Student: The target is a methyltransferase domain-containing protein from Staphylococcus pseudintermedius.

Target sequence: VNYMETDLFYGPFKNKYTESIIVEDIYSDSTFYNYYDRMISNYREDIDNYVENIKMFERILEIGSGSGRTFKPIYDLGFDIYGLEPSLPLVNLLEDKYKNKILLCKFEEIPYQQISLKFDVFIMTATTISLFDLHQINELIDNMKLIGKNNFKFMFDTIKETNNKYFELNFNQLENGDKIFYQNFIIGDRFVFNIYSNKYKKLGYSVKYIHSFKDLYKLFESKNMKLTTIYTDEKTTMYKAELK

Starting minibinder: MSSKESKRDKRVREEFVKQFRRLIRFFQRLVRKGKVKKKDVREFLRKVRDFRRHFRERIKNPALIRFFRRELRFLVREFLRLNRRNKRDDDDDD

The predicted pose of the binder on its target:
């Protein structure tokens, strides 16, 4: 197919991209998602930042709960947390106590008119919001207003703007015998991840938007919400949005 | 919360999470009523004092003490905020 809006593969991965190769979005492929999840599983600093900004009496919704990397620790600490995750295979890997708190749907597909739960806090962790363009984020905010309490908060982390556009090619040999190659690229306002699996002979990609503070601030202002920075490190920035 | 939590500290945390959730449920029941009587305020504050005493006597880990102290403070502040909004003191029935 030659109607792709952008090239999905760069550097050595562009050379691997042929008409016959299997290509997967890493978030929709169980193998690549498992590899991705393991890459981020040891990063726990973001969880502490979210925990410091929520309260046990608040009702929390995590949008894009995935395999439960963030959900499980927060639930286990005693917080009243729910998750949204459209991937049945990922949800099915969870213990029943966690599954009972997971809504199996995309956020835009929730039957908002019929839902009885109202939320104090929405969170999007692991730069999940960067999977959405500004128009889609606008729609997310409108949906939050439908099921959020009058004073709800929205907290999320994004990929930090950076001048460094070089990232190394990485190689790992995994316990299952697979040899993987992966690399990040910055192309315009997009952060692109490419991965190749030698065992399965397939390419994986993800594309995330690098949203500037200026663009996010303008968007949230247009929704009558104040955007403030909670935390920043070398890779990400965490924000809080609150109704004015 | 520290990632270096011992087995004993984990068990204690889980015990006190259960106790604190019961206090939250009591609070939530009062909020759903919309009108909080003086006796309900007294009972809530007594449960808060009892919970505070219990965790200070039983919990040795400073991080756990800070966690529950913080969460209790948030709950009490929210209760007082809502109680001020809905204040009626006419039902301390004699």
């Amino acid at each position: 197919v030659n109607y792709m809006e952008t090239d999905l593969f760069y550097g050595p991965f562009k050379n691997k991209y042929t008409e016959s190769i299997i290509v997967e979005d890493i978030y929709s492929d169980s193998t690549f998602y498992n590899y991705y999840d393991r890459m981020i599983s040891n990063y726990r600093e973001d969880i502490d930042n979210y925990v410091e900004n929520i309260k046990m009496f608040e009702r929390i919704l995590e949008i894009g709960s995935g395999s439960g990397r963030t959900f499980k620790p927060i639930y286990d600490l005693g917080f009243d947390i729910y998750g949204l995750e459209p991937s049945l295979p990922l949800v099915n890997l969870l213990e029943d106590k966690y599954k009972n708190k997971i809504l199996l749907c995309k956020f835009e597909e929730i039957p908002y008119q019929q839902i009885s739960l109202k939320f104090d806090v929405f969170i999007m962790t692991a730069t999940t919001i960067s999977l959405f363009d500004l128009h889609q984020i606008n729609e997310l905010i409108d949906n939050m207003k439908l099921i959020g309490k009058n004073n709800f908060k929205f907290m999320f982390d994004t990929i930090k703007e950076t001048n460094n556009k070089y990232f190394e090619l990485n190689f790992n040999q995994l316990e299952n015998g697979d040899k993987i190659f992966y690399q990040n690229f910055i192309i315009g306002d997009r952060f692109v991840f490419n991965i190749y699996s030698n065992k399965y002979k397939k390419l994986g990609y993800s594309v995330k938007y690098i949203h500037s503070f200026k663009d996010l601030y303008k968007l949230f202002e247009s929704k009558n919400m104040k955007l403030t920075t909670i935390y920043t490190d070398e890779k990400t920035t965490m924000y809080k949005a609150e109704l004015k | 919360m520290s990632s270096k939590e011992s087995k004993r500290d984990k068990r204690v945390r889980e015990e006190f999470v259960k106790q604190f959730r019961r206090l939250i449920r009591f609070f939530q029941r009062l909020v759903r009523k919309g009108k909080v009587k003086k006796k309900d305020v007294r009972e809530f504050l007594r449960k808060v004092r009892d919970f505070r005493r219990h965790f200070r006597e039983r919990i040795k880990n400073p991080a756990l003490i800070r966690f529950f102290r913080r969460e209790l403070r948030f709950l009490v502040r929210e209760f007082l905020r809502l109680n001020r909004r809905n204040k009626r003191d006419d039902d301390d029935d004699d």

All structures and binding outcomes here come from computation, not measurement.

Would the glutamate 71 to glycine variant hurt the binder's grip on the target?

Tutor: Yes, it is predicted to weaken binding greatly. Glu71, in the binder's third helix, rests against the target's Met56 and hydrogen-bonds to its backbone. With glycine, the complex has no reliable modelled arrangement. Losing the side chain probably removes an anchor, and glycine may also loosen the helix.

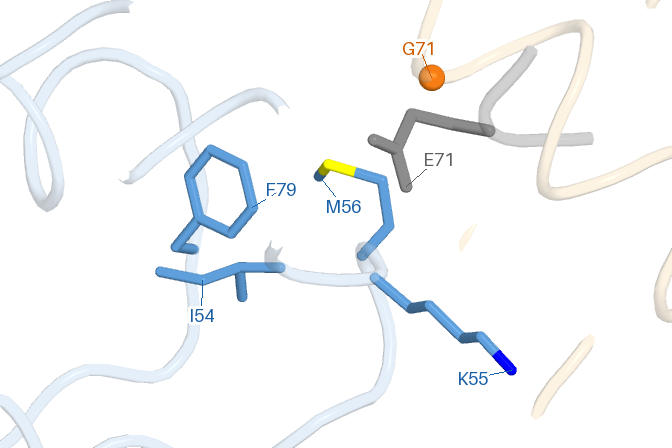
Glutamate 71 to glycine near the target's Ile54, Lys55, Met56 and Phe79, with the old side chain gray, the new one orange and target residues blue. In every panel, a dashed line is a polar contact in that particular model; the text goes by what most predictions agree on, which may be fewer bonds.

Student: What does arginine 70 to methionine do to affinity?

Tutor: It sharply reduces predicted affinity. The binder's Arg70 hydrogen-bonds to the backbone of Val51 and Glu52, in a target helix. Methionine cannot donate such bonds and makes no lasting contact, which likely explains the drop. The binder's Val17 gains contact with the target's Leu77, but that does not compensate.

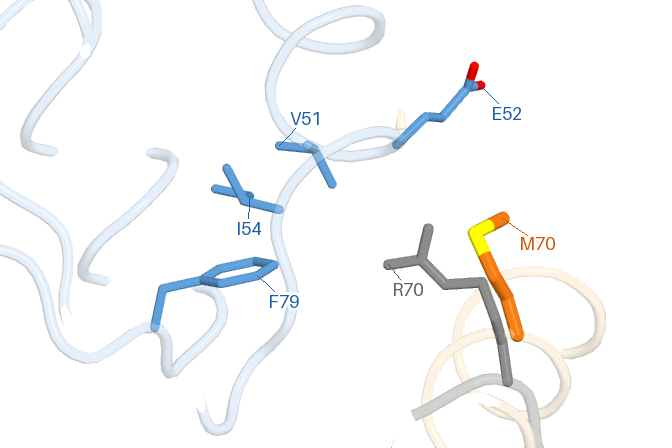
Arginine 70 to methionine, with the target's Val51, Glu52, Ile54 and Phe79.

Student: Can I order arginine 21 to leucine without worrying about losing binding?

Tutor: No, a large loss is expected. Arg21, in the binder's first helix, hydrogen-bonds to the backbone of Gly78 in a target loop. Leucine is shorter and nonpolar, and the variant cannot be placed on the target with confidence. That suggests the bond helps position the binder.

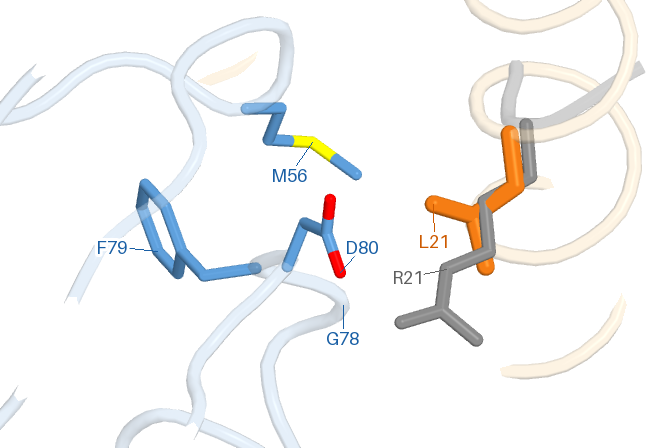
Arginine 21 to leucine, superimposed on the earlier design's pose, with the target's Met56, Gly78, Phe79 and Asp80.

Student: I need a binder at least as good as the best design so far. Does arginine 13 to glutamate clear that bar?

Tutor: No, it is predicted to fall far short. Arg13, also in the first helix, hydrogen-bonds to the backbone of the target's Asp76 and lies against its Leu77. Glutamate keeps neither contact. It cannot donate to a backbone carbonyl, and its negative charge may be unwelcome near Asp76.

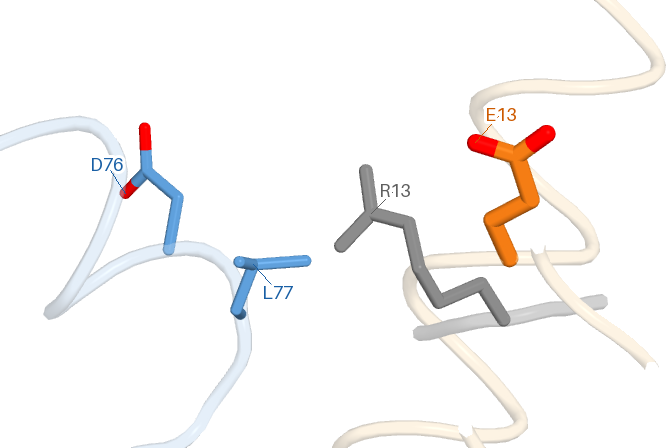
Arginine 13 to glutamate beside the target's Asp76 and Leu77.

Student: Would valine 17 to leucine weaken the grip?

Tutor: Yes, and by a lot in the prediction. The binder's Val17 sits against the target's Gly78, while leucine reaches Met56 and Leu77 as well. The added contacts don't explain the loss. Perhaps the larger side chain crowds a close fit and shifts the first helix.

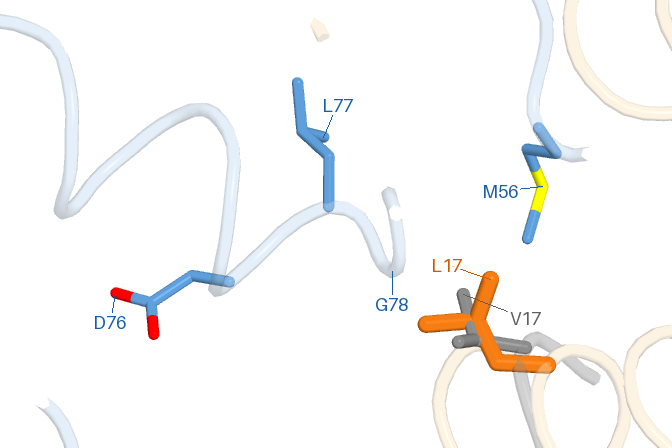
Valine 17 to leucine, with the target's Met56, Asp76, Leu77 and Gly78.

Student: How does arginine 77 to glutamate affect affinity?

Tutor: It raises predicted affinity. The binder's position 77, in the third helix, has no consistent contact with the target as either residue. Elsewhere, the binder's Val17 now meets the target's Met56. The charge reversal might ease repulsion within an arginine-rich binder, but the contacts leave the cause unclear. Glu77 is carried forward in the best design so far.

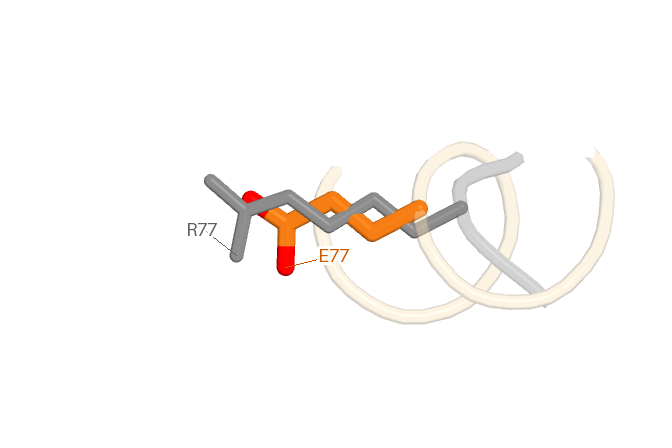
Arginine 77 to glutamate, with no target residue near enough to be drawn.

Student: Is arginine 70 to lysine safe to order on that background?

Tutor: No, computed binding drops. Lysine only grazes the target's Val51 and Glu52, where arginine bonds to the backbone, and the binder's Val17 loses contact with the target's Met56. Positive charge alone seems insufficient. Since methionine also falls short, arginine's reach and broad, hydrogen-donating tip probably matter.

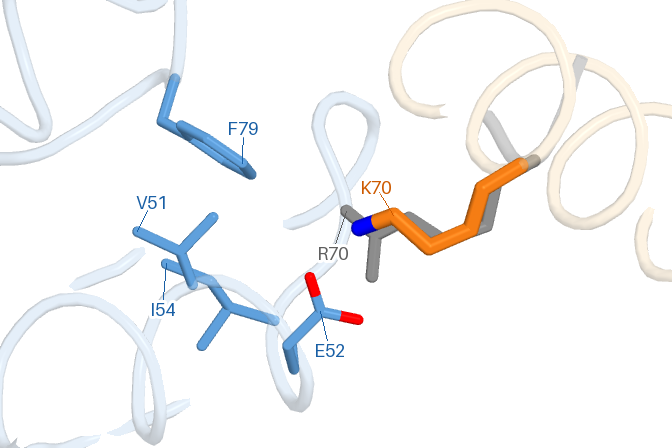
Arginine 70 to lysine, with the target's Val51, Glu52, Ile54 and Phe79.

Student: Does glutamate 78 to aspartate at least match the best design so far?

Tutor: No, its predicted binding is much weaker. Glu78, in the binder's third helix, lies against the target's Phe57. Aspartate keeps that contact and adds a salt bridge to the target's Lys55, so the contacts don't account for the result. An exposed salt bridge may be worth little, and aspartate suits a helix less well than glutamate.

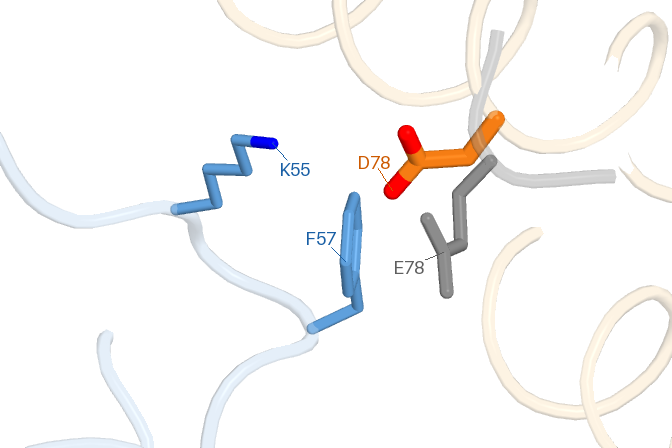
Glutamate 78 to aspartate beside the target's Lys55 and Phe57.

Student: Would glutamate 71 to glutamine cost the binder any grip?

Tutor: No, it is predicted to improve it. Glutamine keeps glutamate's contacts with the target's Met56, adds a hydrogen bond to the backbone of Ile54 and touches Phe79. Its amide can both donate and accept hydrogen bonds, which plausibly suits this loop backbone better than a carboxylate that only accepts.

Nearby, the binder's Phe67 gains contact with the target's Val51 and Leu77, and its Arg70 now leans on the target's Glu52 instead of bonding to that residue's backbone. Gln71 joins Glu77 in the best design so far.

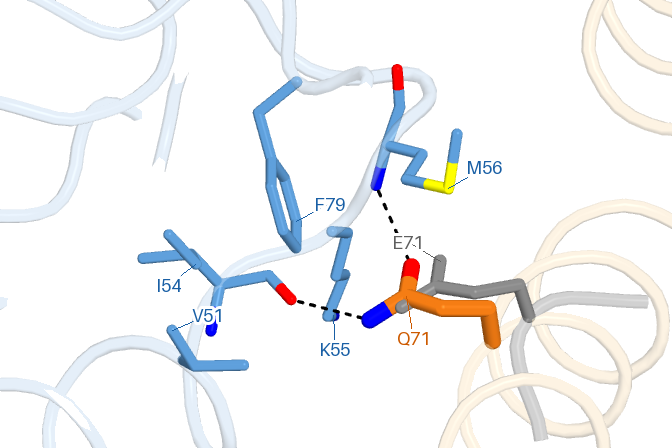
Glutamate 71 to glutamine, with the target's Val51, Ile54, Lys55, Met56 and Phe79.

Student: What happens to affinity with phenylalanine 67 to asparagine?

Tutor: Modelled affinity falls. Phe67, in the binder's third helix, fits against the target's Val51, Met56, Leu77 and Phe79. Asparagine loses Met56 and only skims the others, probably because it is too small and polar for this hydrophobic patch. The target's Leu77 also loses contact with the binder's Met1 while gaining it with Val17.

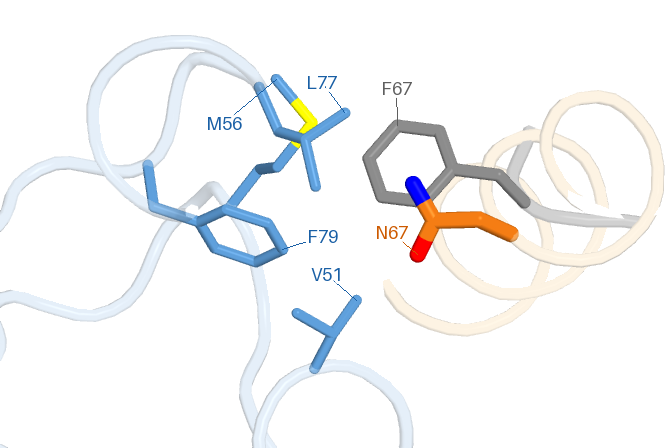
Phenylalanine 67 to asparagine, with the target's Val51, Met56, Leu77 and Phe79.

Student: Can I order glutamine 71 to leucine and expect to keep binding?

Tutor: No, the prediction is a steep decline, with no dependable placement of the binder. Leucine might seem suited to the target's Met56 and Phe79, but it cannot make glutamine's hydrogen bonds to the backbone of Ile54 and Met56. Taken with glycine and glutamate, this suggests position 71 needs a polar group that reaches the loop, preferably an amide.

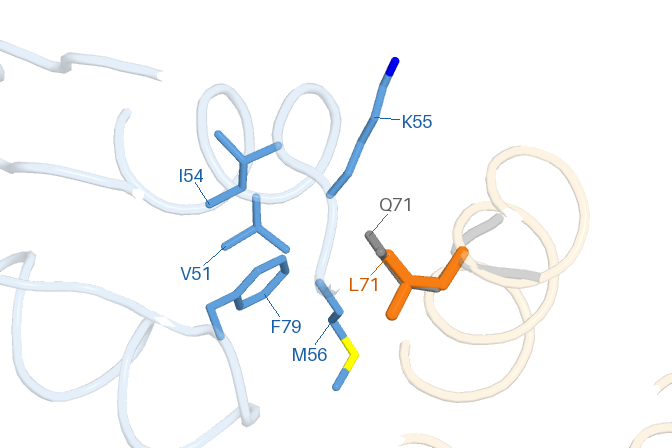
Glutamine 71 to leucine, superimposed on the earlier design's pose, with the target's Val51, Ile54, Lys55, Met56 and Phe79.

Student: Is serine 2 to methionine at least as good as the best design so far?

Tutor: Yes, it is predicted to roughly match it. Ser2, in the binder's opening loop, just brushes the target's Asp48, and methionine finds no stable partner. There seems to be little to lose here, and the design keeps serine.

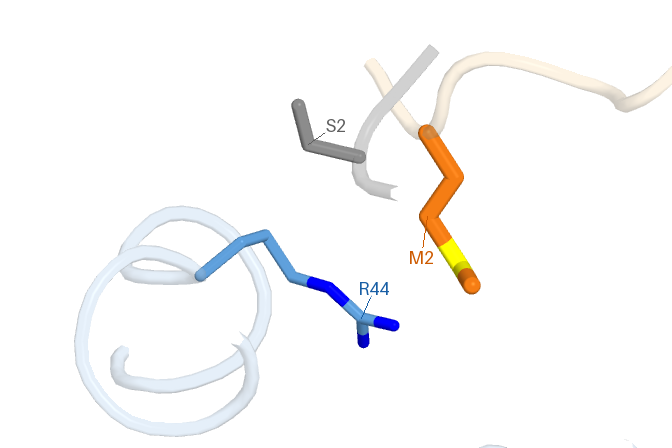
Serine 2 to methionine, with the old binder superimposed on the new pose and the target's Arg44 shown.

Student: Would phenylalanine 20 to methionine hurt the grip?

Tutor: No, predicted binding holds about steady. Either side chain reaches from the binder's first helix to the target's Met56, and the variant also brings the binder's Val17 against the target's Leu77. Hydrophobic bulk appears to be enough without an aromatic ring. With no clear gain, Phe20 stays.

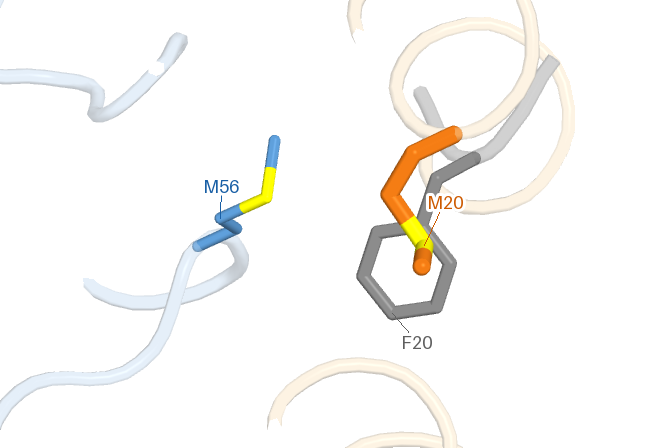
Phenylalanine 20 to methionine beside the target's Met56.

Student: What does alanine 63 to lysine do to affinity?

Tutor: It leaves computed affinity essentially alone. Neither residue maintains contact with the target from this spot in the binder's third helix, so the added length and charge probably have little to act on. Ala63 remains.

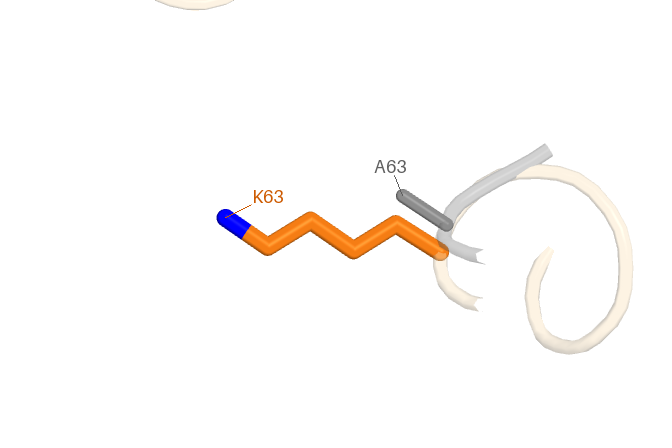
Alanine 63 to lysine, with no target residue close enough to show.

Student: Can I order methionine 1 to leucine without losing binding?

Tutor: Yes, binding is expected to stay about the same. At the binder's N-terminus, both residues rest on the target's Leu77, so one hydrophobic side chain apparently stands in for the other. The substitution is not carried forward.

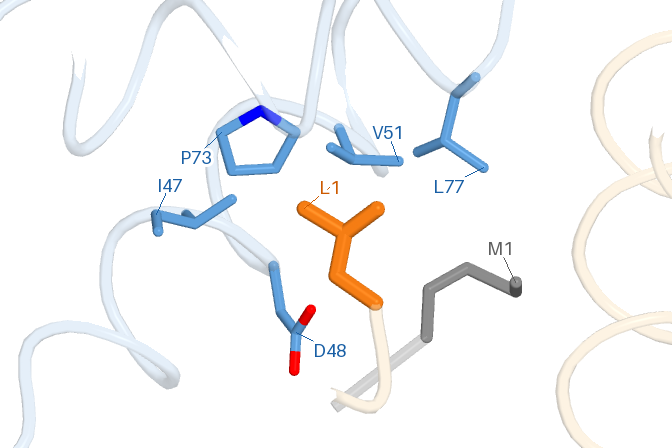
Methionine 1 to leucine, with the target's Ile47, Asp48, Val51, Pro73 and Leu77.

Student: Which design comes out best overall?

Tutor: The one combining arginine 77 to glutamate with glutamate 71 to glutamine. It is predicted to bind better than the starting design, and its interface is modelled with confidence.

Its sequence is: MSSKESKRDKRVREEFVKQFRRLIRFFQRLVRKGKVKKKDVREFLRKVRDFRRHFRERIKNPALIRFFRRQLRFLVEEFLRLNRRNKRDDDDDD

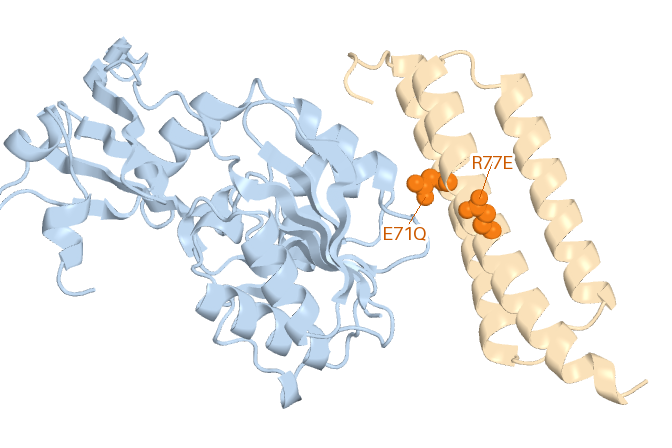
The whole final complex, with the target pale blue, the binder pale orange and the side chains that differ from the start as orange spheres.

Student: What does this target want from a binder?

Tutor: The predictions favor polar side chains that reach its exposed backbone, set around a hydrophobic center. The binder's Gln71 bonds to the target's Ile54 and Met56, Arg13 to Asp76, and Arg21 to Gly78. Arginine is also preferred at binder position 70, although in the final model it mainly lies against the target's Glu52.

For the center, they favor a large hydrophobic residue such as phenylalanine at binder position 67, against the target's Val51, Met56, Leu77 and Phe79. Binder position 20 accepts phenylalanine or methionine, and position 1 methionine or leucine. The binder's Ile24, Phe74 and Leu75 cover the target's Phe57, though no variant tests them. Glutamate is preferred over aspartate at binder position 78, and over arginine at 77, away from the interface.

The predictions argue against nonpolar replacements at binder positions 21, 70 and 71, lysine at 70, a negative charge at 13, a small polar residue at 67 and extra bulk at 17, even where that bulk adds contacts.